The target is a DUF1579 domain-containing protein from Rhodobacterales: MHRPLLTLLACLATGAALAQTPERPLPRDIFAHLAANTWAFPDVTGMHCDENPHSITFDTARKTSWFDWRGPMTNYLGEIDQQGVYDVLESDDGSITMFLHGEQRTTDAGEPVVWILRLIDGGEAYCWDRTDWSPPRCTHLHIRCHGPAPMS

The starting design is a 93-residue minibinder: MKKATKEELKAALEALIKALEEDPDAPPDETESGVRLLIKKNPDDPNSLTVYYSVNGGDVYEREVTEDDPELSELIRRLIKFGKNAPPPFRRG

Predicted complex (target, then binder):
């Protein structure tokens, strides 16, 4: 049996420490920070935190994550169900490596896509990267919403 | 928000589609087109959508699109097919 933690640590030790030294300090516990806030994908209307915030939760073992939107999202990328479920594979102070249940996309090497959630701007935002992208990318920026979403 | 004409919305959709064809992995709000776009279903009319967009951070425009405009509807359907690179839980529309 291979130990995926050692593989992830080797990658993080080489590049991730430099890439994860943001201008502002990050929260000490990325899981707790993500779970304590609601989040939104900003849109041109500016109403995103009011209209469709989402929450991110984890089980006690931090091996599974649930993303729950107030309602289904429709944008030019497609229609989203109200919930996404991920396996948590690895983590460090500024990122969580996650595999979407039901993921059908593949990398150029033919392997299923594995996502990396990156916390940025001192925890005010997060974005998505992929384990197979070189150089790393920060796509689909989400911002921290201030306060809980109103009951809809 | 300002109302967009059919031709203004068509131009924005074509520019965004062209940028996505050239870089399918581009973030949706950071394509070379400079177009940021949001499509909402109208809760009272399942056969219509409202499109909101801006170009290069300018004024936000809106336009309602229905199946009565097959040209705009087709451009929207083409655009939705680029959803394969969106982080989950995005699905194809």
């Amino acid at each position: 049996m291979h130990r995926p933690l050692l593989t992830l640590l080797a990658c993080l030790a080489t590049g991730a420490a430099l890439a994860q030294t943001p201008e502002r300090p990050l929260p000490r516990d990325i899981f707790a920070h993500l779970a304590a806030n609601t989040w939104a994908f900003p849109d041109v209307t500016g109403m995103h935190c009011d209209e469709n915030p989402h929450s991110i939760t984890f089980d006690t073992a931090r091996k599974t994550s649930w993303f729950d939107w107030r309602g289904p999202m429709t944008n030019y990328l497609g229609e989203i169900d109200q919930q996404g479920v991920y396996d948590v594979l690895e983590s460090d102070d500024g990122s969580i490596t996650m595999f979407l249940h039901g993921e059908q996309r593949t990398t150029d090497a033919g392997e299923p896509v594995v996502w990396i959630l990156r916390l940025i701007d001192g925890g005010e935002a997060y974005c998505w990267d992929r384990t197979d992208w070189s150089p790393p990318r920060c796509t689909h920026l989400h911002i921290r919403c201030h306060g809980p979403a109103p009951m809809s | 928000m300002k109302k967009a004409t059919k031709e203004e919305l068509k131009a924005a959709l074509e520019a965004l589609i062209k940028a996505l064809e050239e870089d399918p992995d581009a973030p949706p709000d950071e394509t070379e087109s400079g177009v940021r776009l949001l499509i909402k279903k109208n809760p009272d009319d399942p056969n219509s959508l409202t499109v909101y967009y801006s170009v290069n951070g300018g004024d936000v425009y809106e336009r309602e699109v229905t199946e009565d405009d097959p040209e705009l509807s087709e451009l929207i359907r083409r655009l939705i097919k680029f959803g394969k690179n969106a982080p989950p839980p995005f699905r194809r529309g």

The site is made largely of target loops. At the start, binder side chains from both helices, the first strand and a loop gather around target Y76. The binder's strands lie against target D43, V44, T45 and E51, and its proline-rich tail reaches target W69, Y86, W115 and W128. Every structure and outcome here comes from computation, and none has been measured.

The first mutant combines A86->S and R91->L in the tail. A86 rests on target L77 and makes a backbone hydrogen bond to target R105, while R91 pairs backbones with target E79 and forms a salt bridge with target D81. Predicted binding is stronger than that of the starting design, so this becomes the running best. The pose shifts: S86 has no steady partner, L91 settles on target L77, and binder P89 gains target W128. Nonpolar packing may outweigh the lost salt bridge, though neither replacement is tested alone.

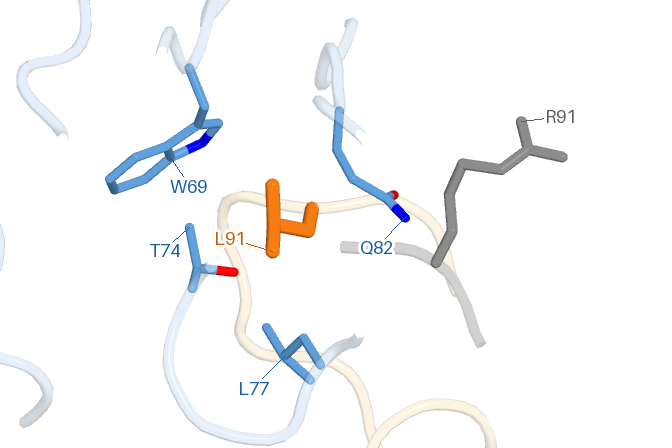
R91->L near target W69, T74 and L77, with the old side chain gray, the new one orange and target residues blue. These views use one predicted model apiece and draw its polar contacts as dashes; only those that persist from model to model count as bonds in the text.

Next come G83->N, in the second helix, and F90->N, in the tail. G83 just grazes target Y76 and L77, and F90 lies against target W69 and H140. With both in the sequence, expected affinity is far lower, and no reliable pose emerges. A side chain may not fit where glycine sat, or a small amide may be a poor substitute for the ring.

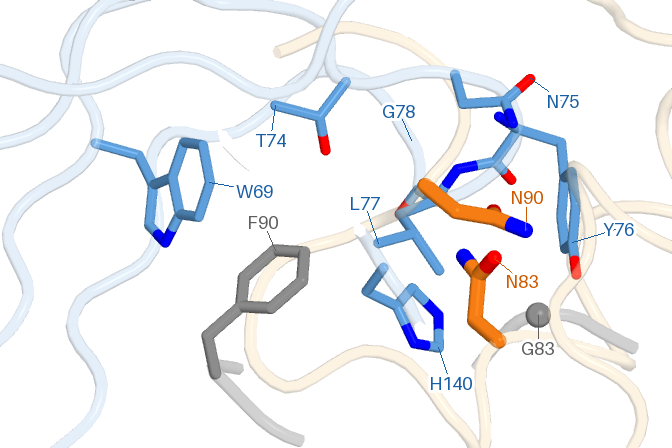
F90->N and G83->N overlaid on the earlier pose, near target W69, Y76, L77 and H140.

L91->F and R92->Q alter the tail's tip, where L91 touches target L77 and R92 hydrogen-bonds to the backbone of target Q83. The modelled complex forms about as readily, and the running best stays. In a shifted pose, F91 pairs backbones with target T74 and Q92 meets target M73, while binder P28, I39 and L79 leave target Y76. Gains and losses appear to cancel.

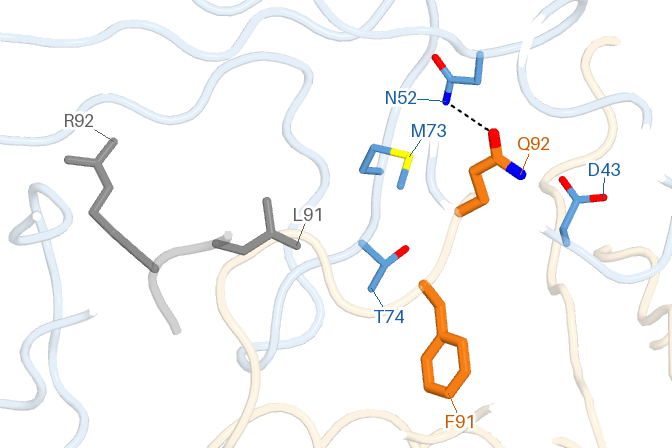
L91->F and R92->Q near target M73 and T74.

I80->T replaces a second-helix residue that only brushes target Y76 and G78. Predicted engagement remains about steady, and the replacement is not kept. T80 contacts target L77, and binder E30 gains a hydrogen bond to the backbone of target H140. The isoleucine's nonpolar bulk seems dispensable.

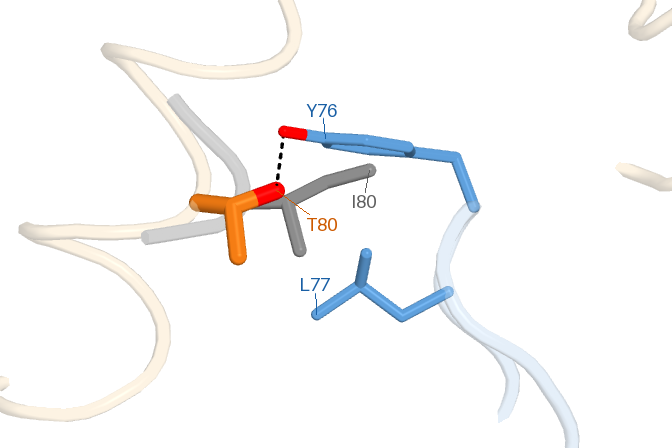
I80->T beside target Y76 and L77.

The next mutant carries L79->Y and F90->M. L79, in the second helix, presses on target Y76, and F90 on target W69 and H140. Computed binding is far weaker than that of the running best, with no dependable placement of the binder. Tyrosine could crowd the cluster around target Y76, or flexible methionine could fail to stand in for a flat ring; the pair cannot be separated.

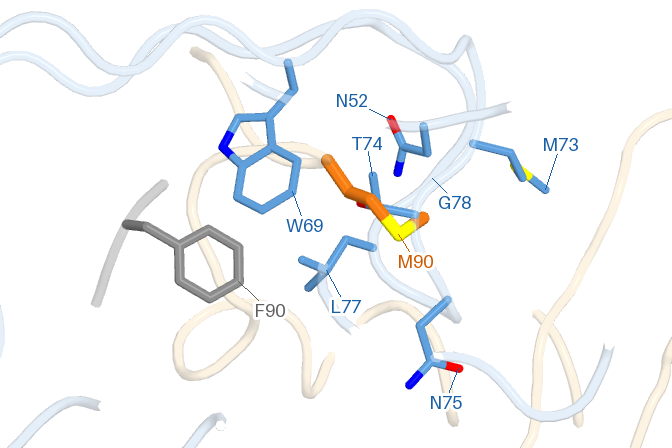
F90->M overlaid on the earlier pose, near target W69, M73 and L77.

D25->Y, L38->V and I80->K arrive together. Loop residue D25 hardly reaches target R130, L38 in the first strand rests on target D43, and I80 skims target Y76 and G78. Predicted affinity is higher, and all three are carried forward. Y25 lies against target W115 and W133, hydrogen-bonds to target R130 and makes a backbone hydrogen bond to target T139. V38 touches target D43 and N75, while K80 stays peripheral. Binder D23 gains a salt bridge to target R137 and binder K40 a hydrogen bond to target T45, although a few other contacts go. Tyrosine suits a patch offering both rings and polar partners, but its share of the gain is not isolated.

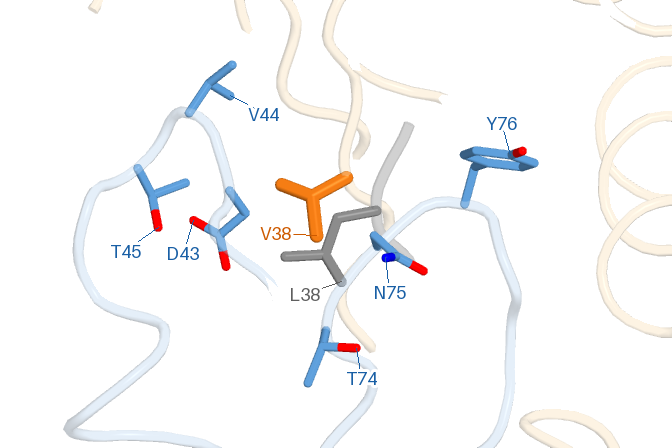
L38->V among target D43, V44, T45 and N75.

K41->N changes a first-strand lysine that forms a salt bridge with target E79. The complex is predicted to form about as readily, so the running best is unchanged. N41 has only a glancing contact with target T74. The bridge apparently adds little, as is common for charge pairs open to water.

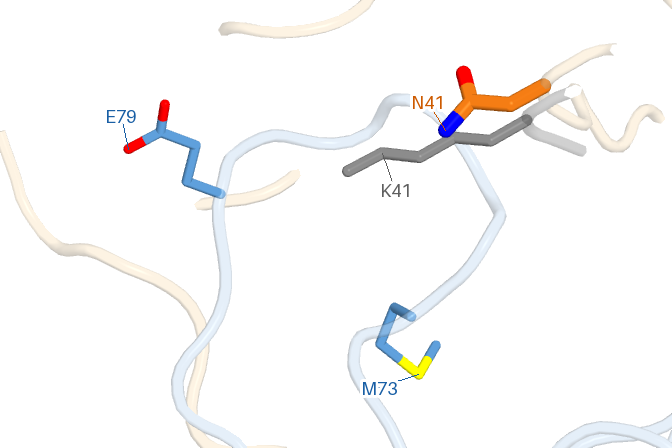
K41->N near target M73 and E79.

S54->L enlarges a second-strand residue that scarcely meets target V44. Modelled engagement likely holds steady, and serine stays. L54 does reach that valine, but binder Y25 loses its backbone bond to target T139 and binder F90 leaves target I80, perhaps offsetting the gain.

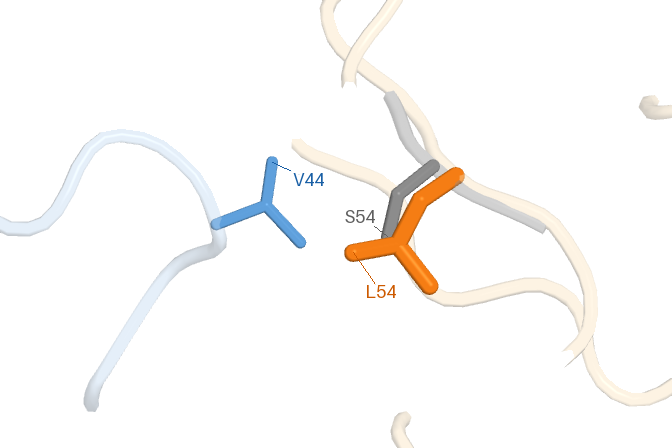
S54->L beside target V44.

L16->Y, K40->T and K84->G span three structural elements. L16, in the first helix, lightly touches target Y76. K40, in the first strand, lies on and hydrogen-bonds to target T45 and pairs its charge with target E51. K84, in the second helix, makes a backbone hydrogen bond to target R105. Predicted binding is far weaker than that of the running best, and no trustworthy pose results. Threonine lacks lysine's reach and charge, but a bulky tyrosine or a helix-loosening glycine could equally be responsible.

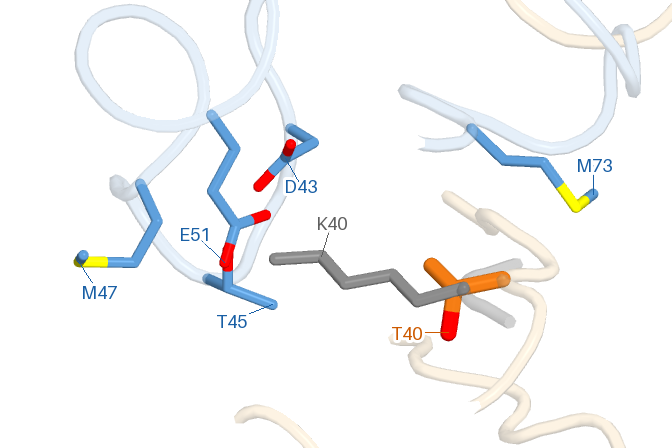
K40->T overlaid on the earlier pose, near target D43, T45 and E51.

Y25->N is paired with V38->F. Y25 spans target W115, W133, R130 and T139, and V38 sits against target D43 and N75. Once both are in place, expected affinity is far lower and the binder's position is uncertain. Asparagine gives up the aromatic surface, while phenylalanine may be too large for a spot that accepts leucine and valine.

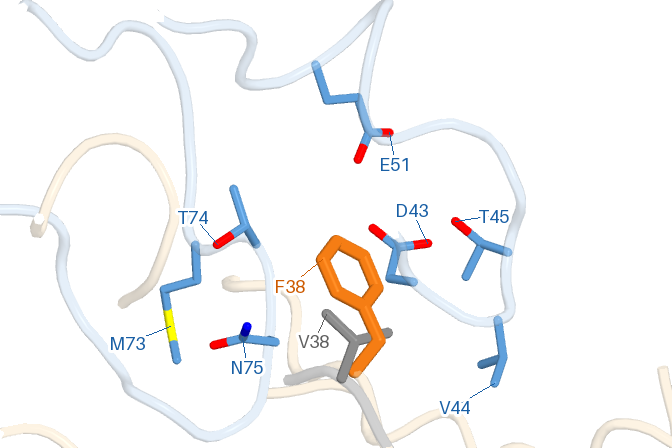
V38->F overlaid on the earlier pose, near target D43, T74 and N75.

F90->H and R92->S return to the tail, where F90 now contacts target L77 and I80, and R92 leans on target D81. The computed complex forms about as readily, and neither replacement is kept. H90 only grazes target I80, and S92 has no lasting partner. Close packing at these positions thus seems optional here, which cautions against blaming position 90 alone for the asparagine and methionine results.

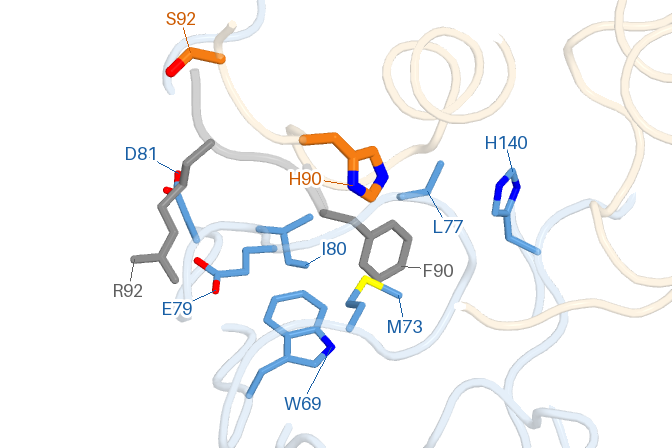
F90->H and R92->S near target L77, I80 and D81.

The next replacements are F82->D, P87->V and P88->W. F82, in the second helix, brushes target L77. In the tail, P87 nestles against target W115, W128 and H140, and P88 against target Y86 and W128. Predicted engagement fades, and the running best stands. The pose moves, leaving D82 without a steady partner and V87 with a backbone bond to target H140. W88 reaches target F41, M73, I80 and H140, but binder Y25 loses its hydrogen bonds and binder L37 leaves target Y76. The tryptophan's broad contact may come at the cost of the original fit.

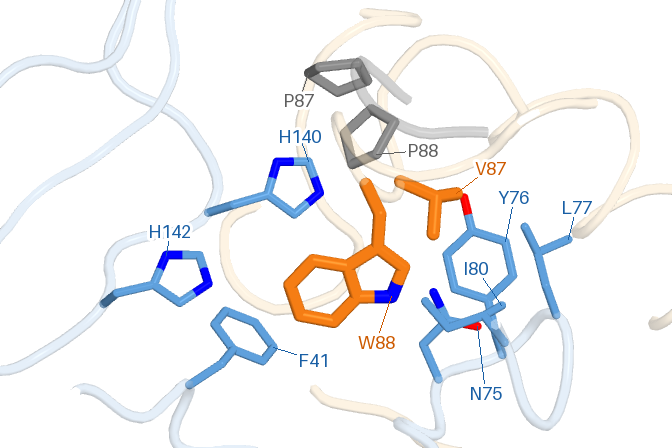
P87->V and P88->W near target F41, I80 and H140.

Y52->W comes with L91->K. Y52, in the second strand, rests on target T45, while L91 currently has no steady partner. Modelled binding is weaker than that of the running best, which is retained. W52 still covers target T45, and K91 forms a salt bridge with target D81. However, binder K40 no longer lies against target T45, and binder Y25 loses its backbone bond. The larger ring may disturb the neighboring lysine, though that is not isolated.

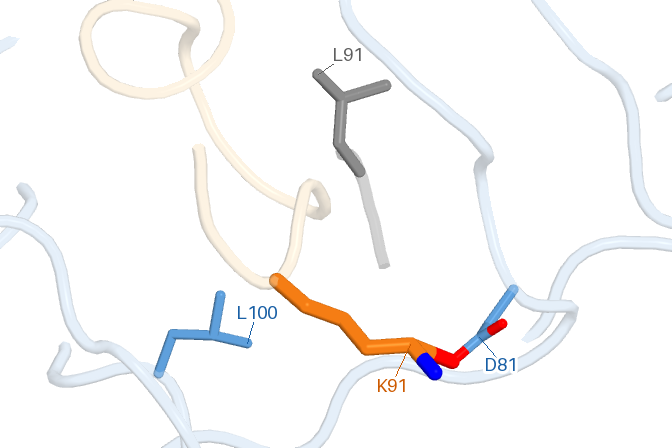
L91->K near target D81 and L100.

Y52->N changes the same tyrosine over target T45, this time alone. Predicted affinity is far lower, with no credible pose. The loss belongs to this one replacement. The ring probably shields the threonine, supports the binder's own sheet, or both, and a short amide would do either poorly.

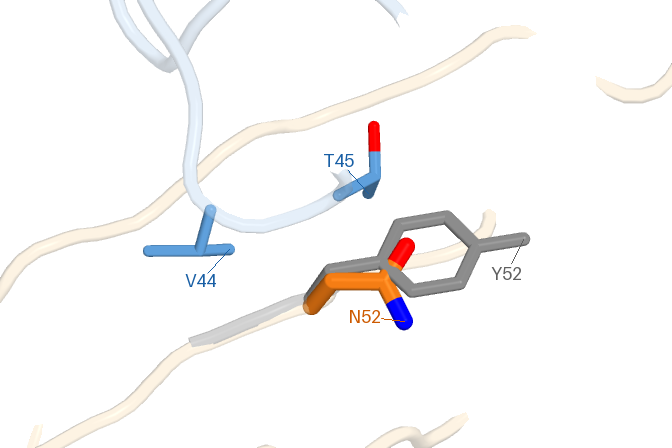
Y52->N overlaid on the earlier pose, beside target V44 and T45.

Y25->K and K40->R change the tyrosine on target W115, W133, R130 and T139, and the lysine on target T45 and E51. The complex is predicted to form far less readily. In a shifted pose, K25 makes only a backbone bond to target R137. R40 bridges target D43 and E51, but the salt bridges from binder D23 and K41 disappear. Losing the ring and placing a positive charge near target arginines is a plausible cause, although R40 may contribute.

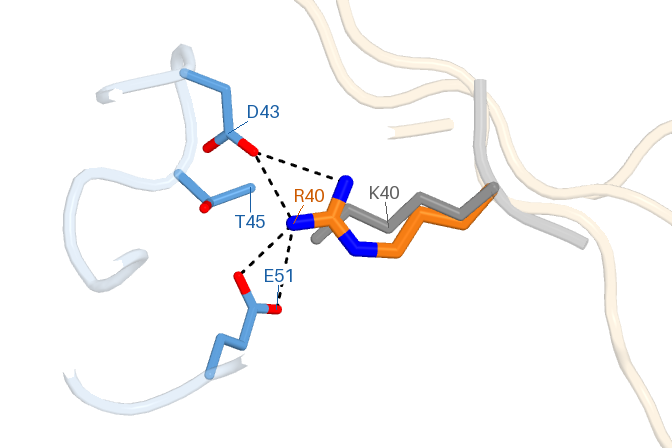
K40->R near target D43, T45 and E51.

E30->P alters a loop residue with no steady target contact, and P88->T alters the proline on target Y86 and W128. Predicted engagement intensifies, making this the running best. P30 also lacks a steady partner, while T88 moves onto target W69 and I80. Binder P89 now pairs backbones with target D81 and touches target G84, though binder P28 leaves target Y76 and H140. Threonine may let the tail settle differently, and proline may stiffen the loop; either could explain the gain.

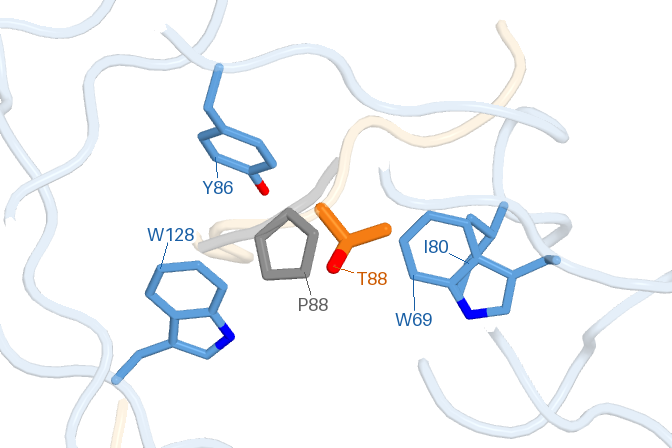
P88->T among target W69, I80, Y86 and W128.

P28->L replaces a loop proline that now has no lasting target contact. Computed binding is stronger than that of the running best, and the replacement is kept. L28 fits against target Y76, L77 and H140 and pairs backbones with that histidine. Binder L16 gains target Y76, binder D29 bridges to target R137, and binder P30 meets target C138. Leucine offers greater nonpolar reach and a backbone NH that proline lacks, and both probably help anchor the loop.

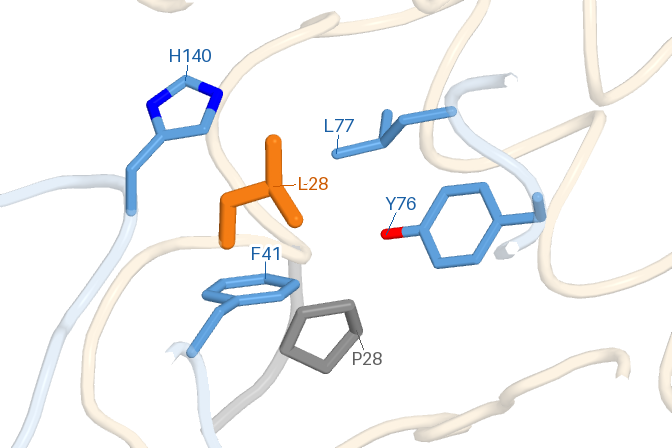
P28->L among target F41, Y76, L77 and H140.

Y25->W and A26->L in the loop join L37->F in the first strand. Y25 hydrogen-bonds to target R130 and touches target W133, T139 and H140. A26 grazes target R137, and L37 rests on target Y76. With these in the sequence, expected affinity is far lower. The pose shifts, W25 keeps only target W133, and L26 finds no steady partner. F37 scarcely reaches target Y76, and binder L20 loses it. Extra bulk seems to spoil the fit, though no single replacement can be blamed.

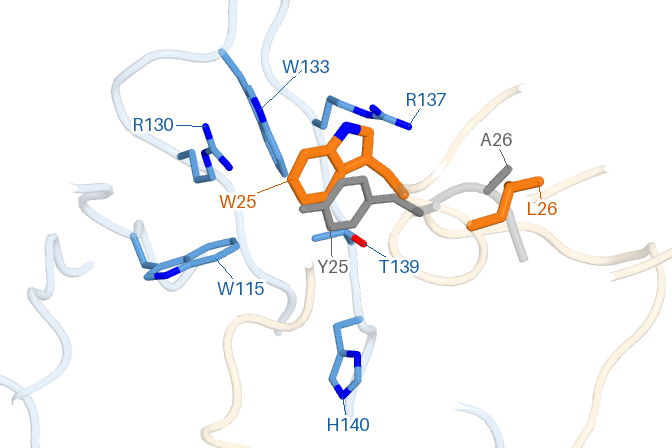
Y25->W and A26->L near target R130, W133 and R137.

The overall best is the P28->L mutant, which also carries D25->Y, E30->P, L38->V, I80->K, A86->S, P88->T and R91->L. Its modelled interface is confident, and its predicted binding is far stronger than at the start. Its sequence is: MKKATKEELKAALEALIKALEEDPYAPLDPTESGVRLVIKKNPDDPNSLTVYYSVNGGDVYEREVTEDDPELSELIRRLKKFGKNSPTPFLRG

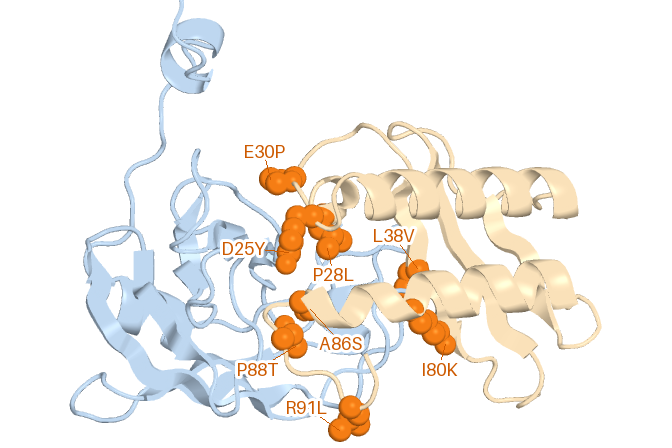
The final complex, with the target pale blue, the binder pale orange and side chains that differ from the start as orange spheres.

The predictions favor an aliphatic cluster around target Y76, built from binder L16, L20, L28, L37, I39 and L79. Mutants with an aromatic at 16, 37 or 79 fare badly, though always alongside other changes. The clearest single results support leucine over proline at binder 28, which also bonds to the backbone of target H140, and tyrosine over asparagine at binder 52, against target T45.

Less directly, the predictions favor tyrosine at binder 25 for target R130 and W133, a modest aliphatic at 38, and lysine at 40 for target T45 and E51. Acidic binder residues at 23 and 29 complement target R137. The favored tail keeps P87 against target W115 and W128, places a compact threonine at 88 by target W69 and I80, and pairs backbones with target E79 and D81. Binder positions 41, 54, 80 and 92 tolerate the changes tried. Avoid trading these fitted contacts for bulk or extra salt bridges, since neither reliably improves predicted binding.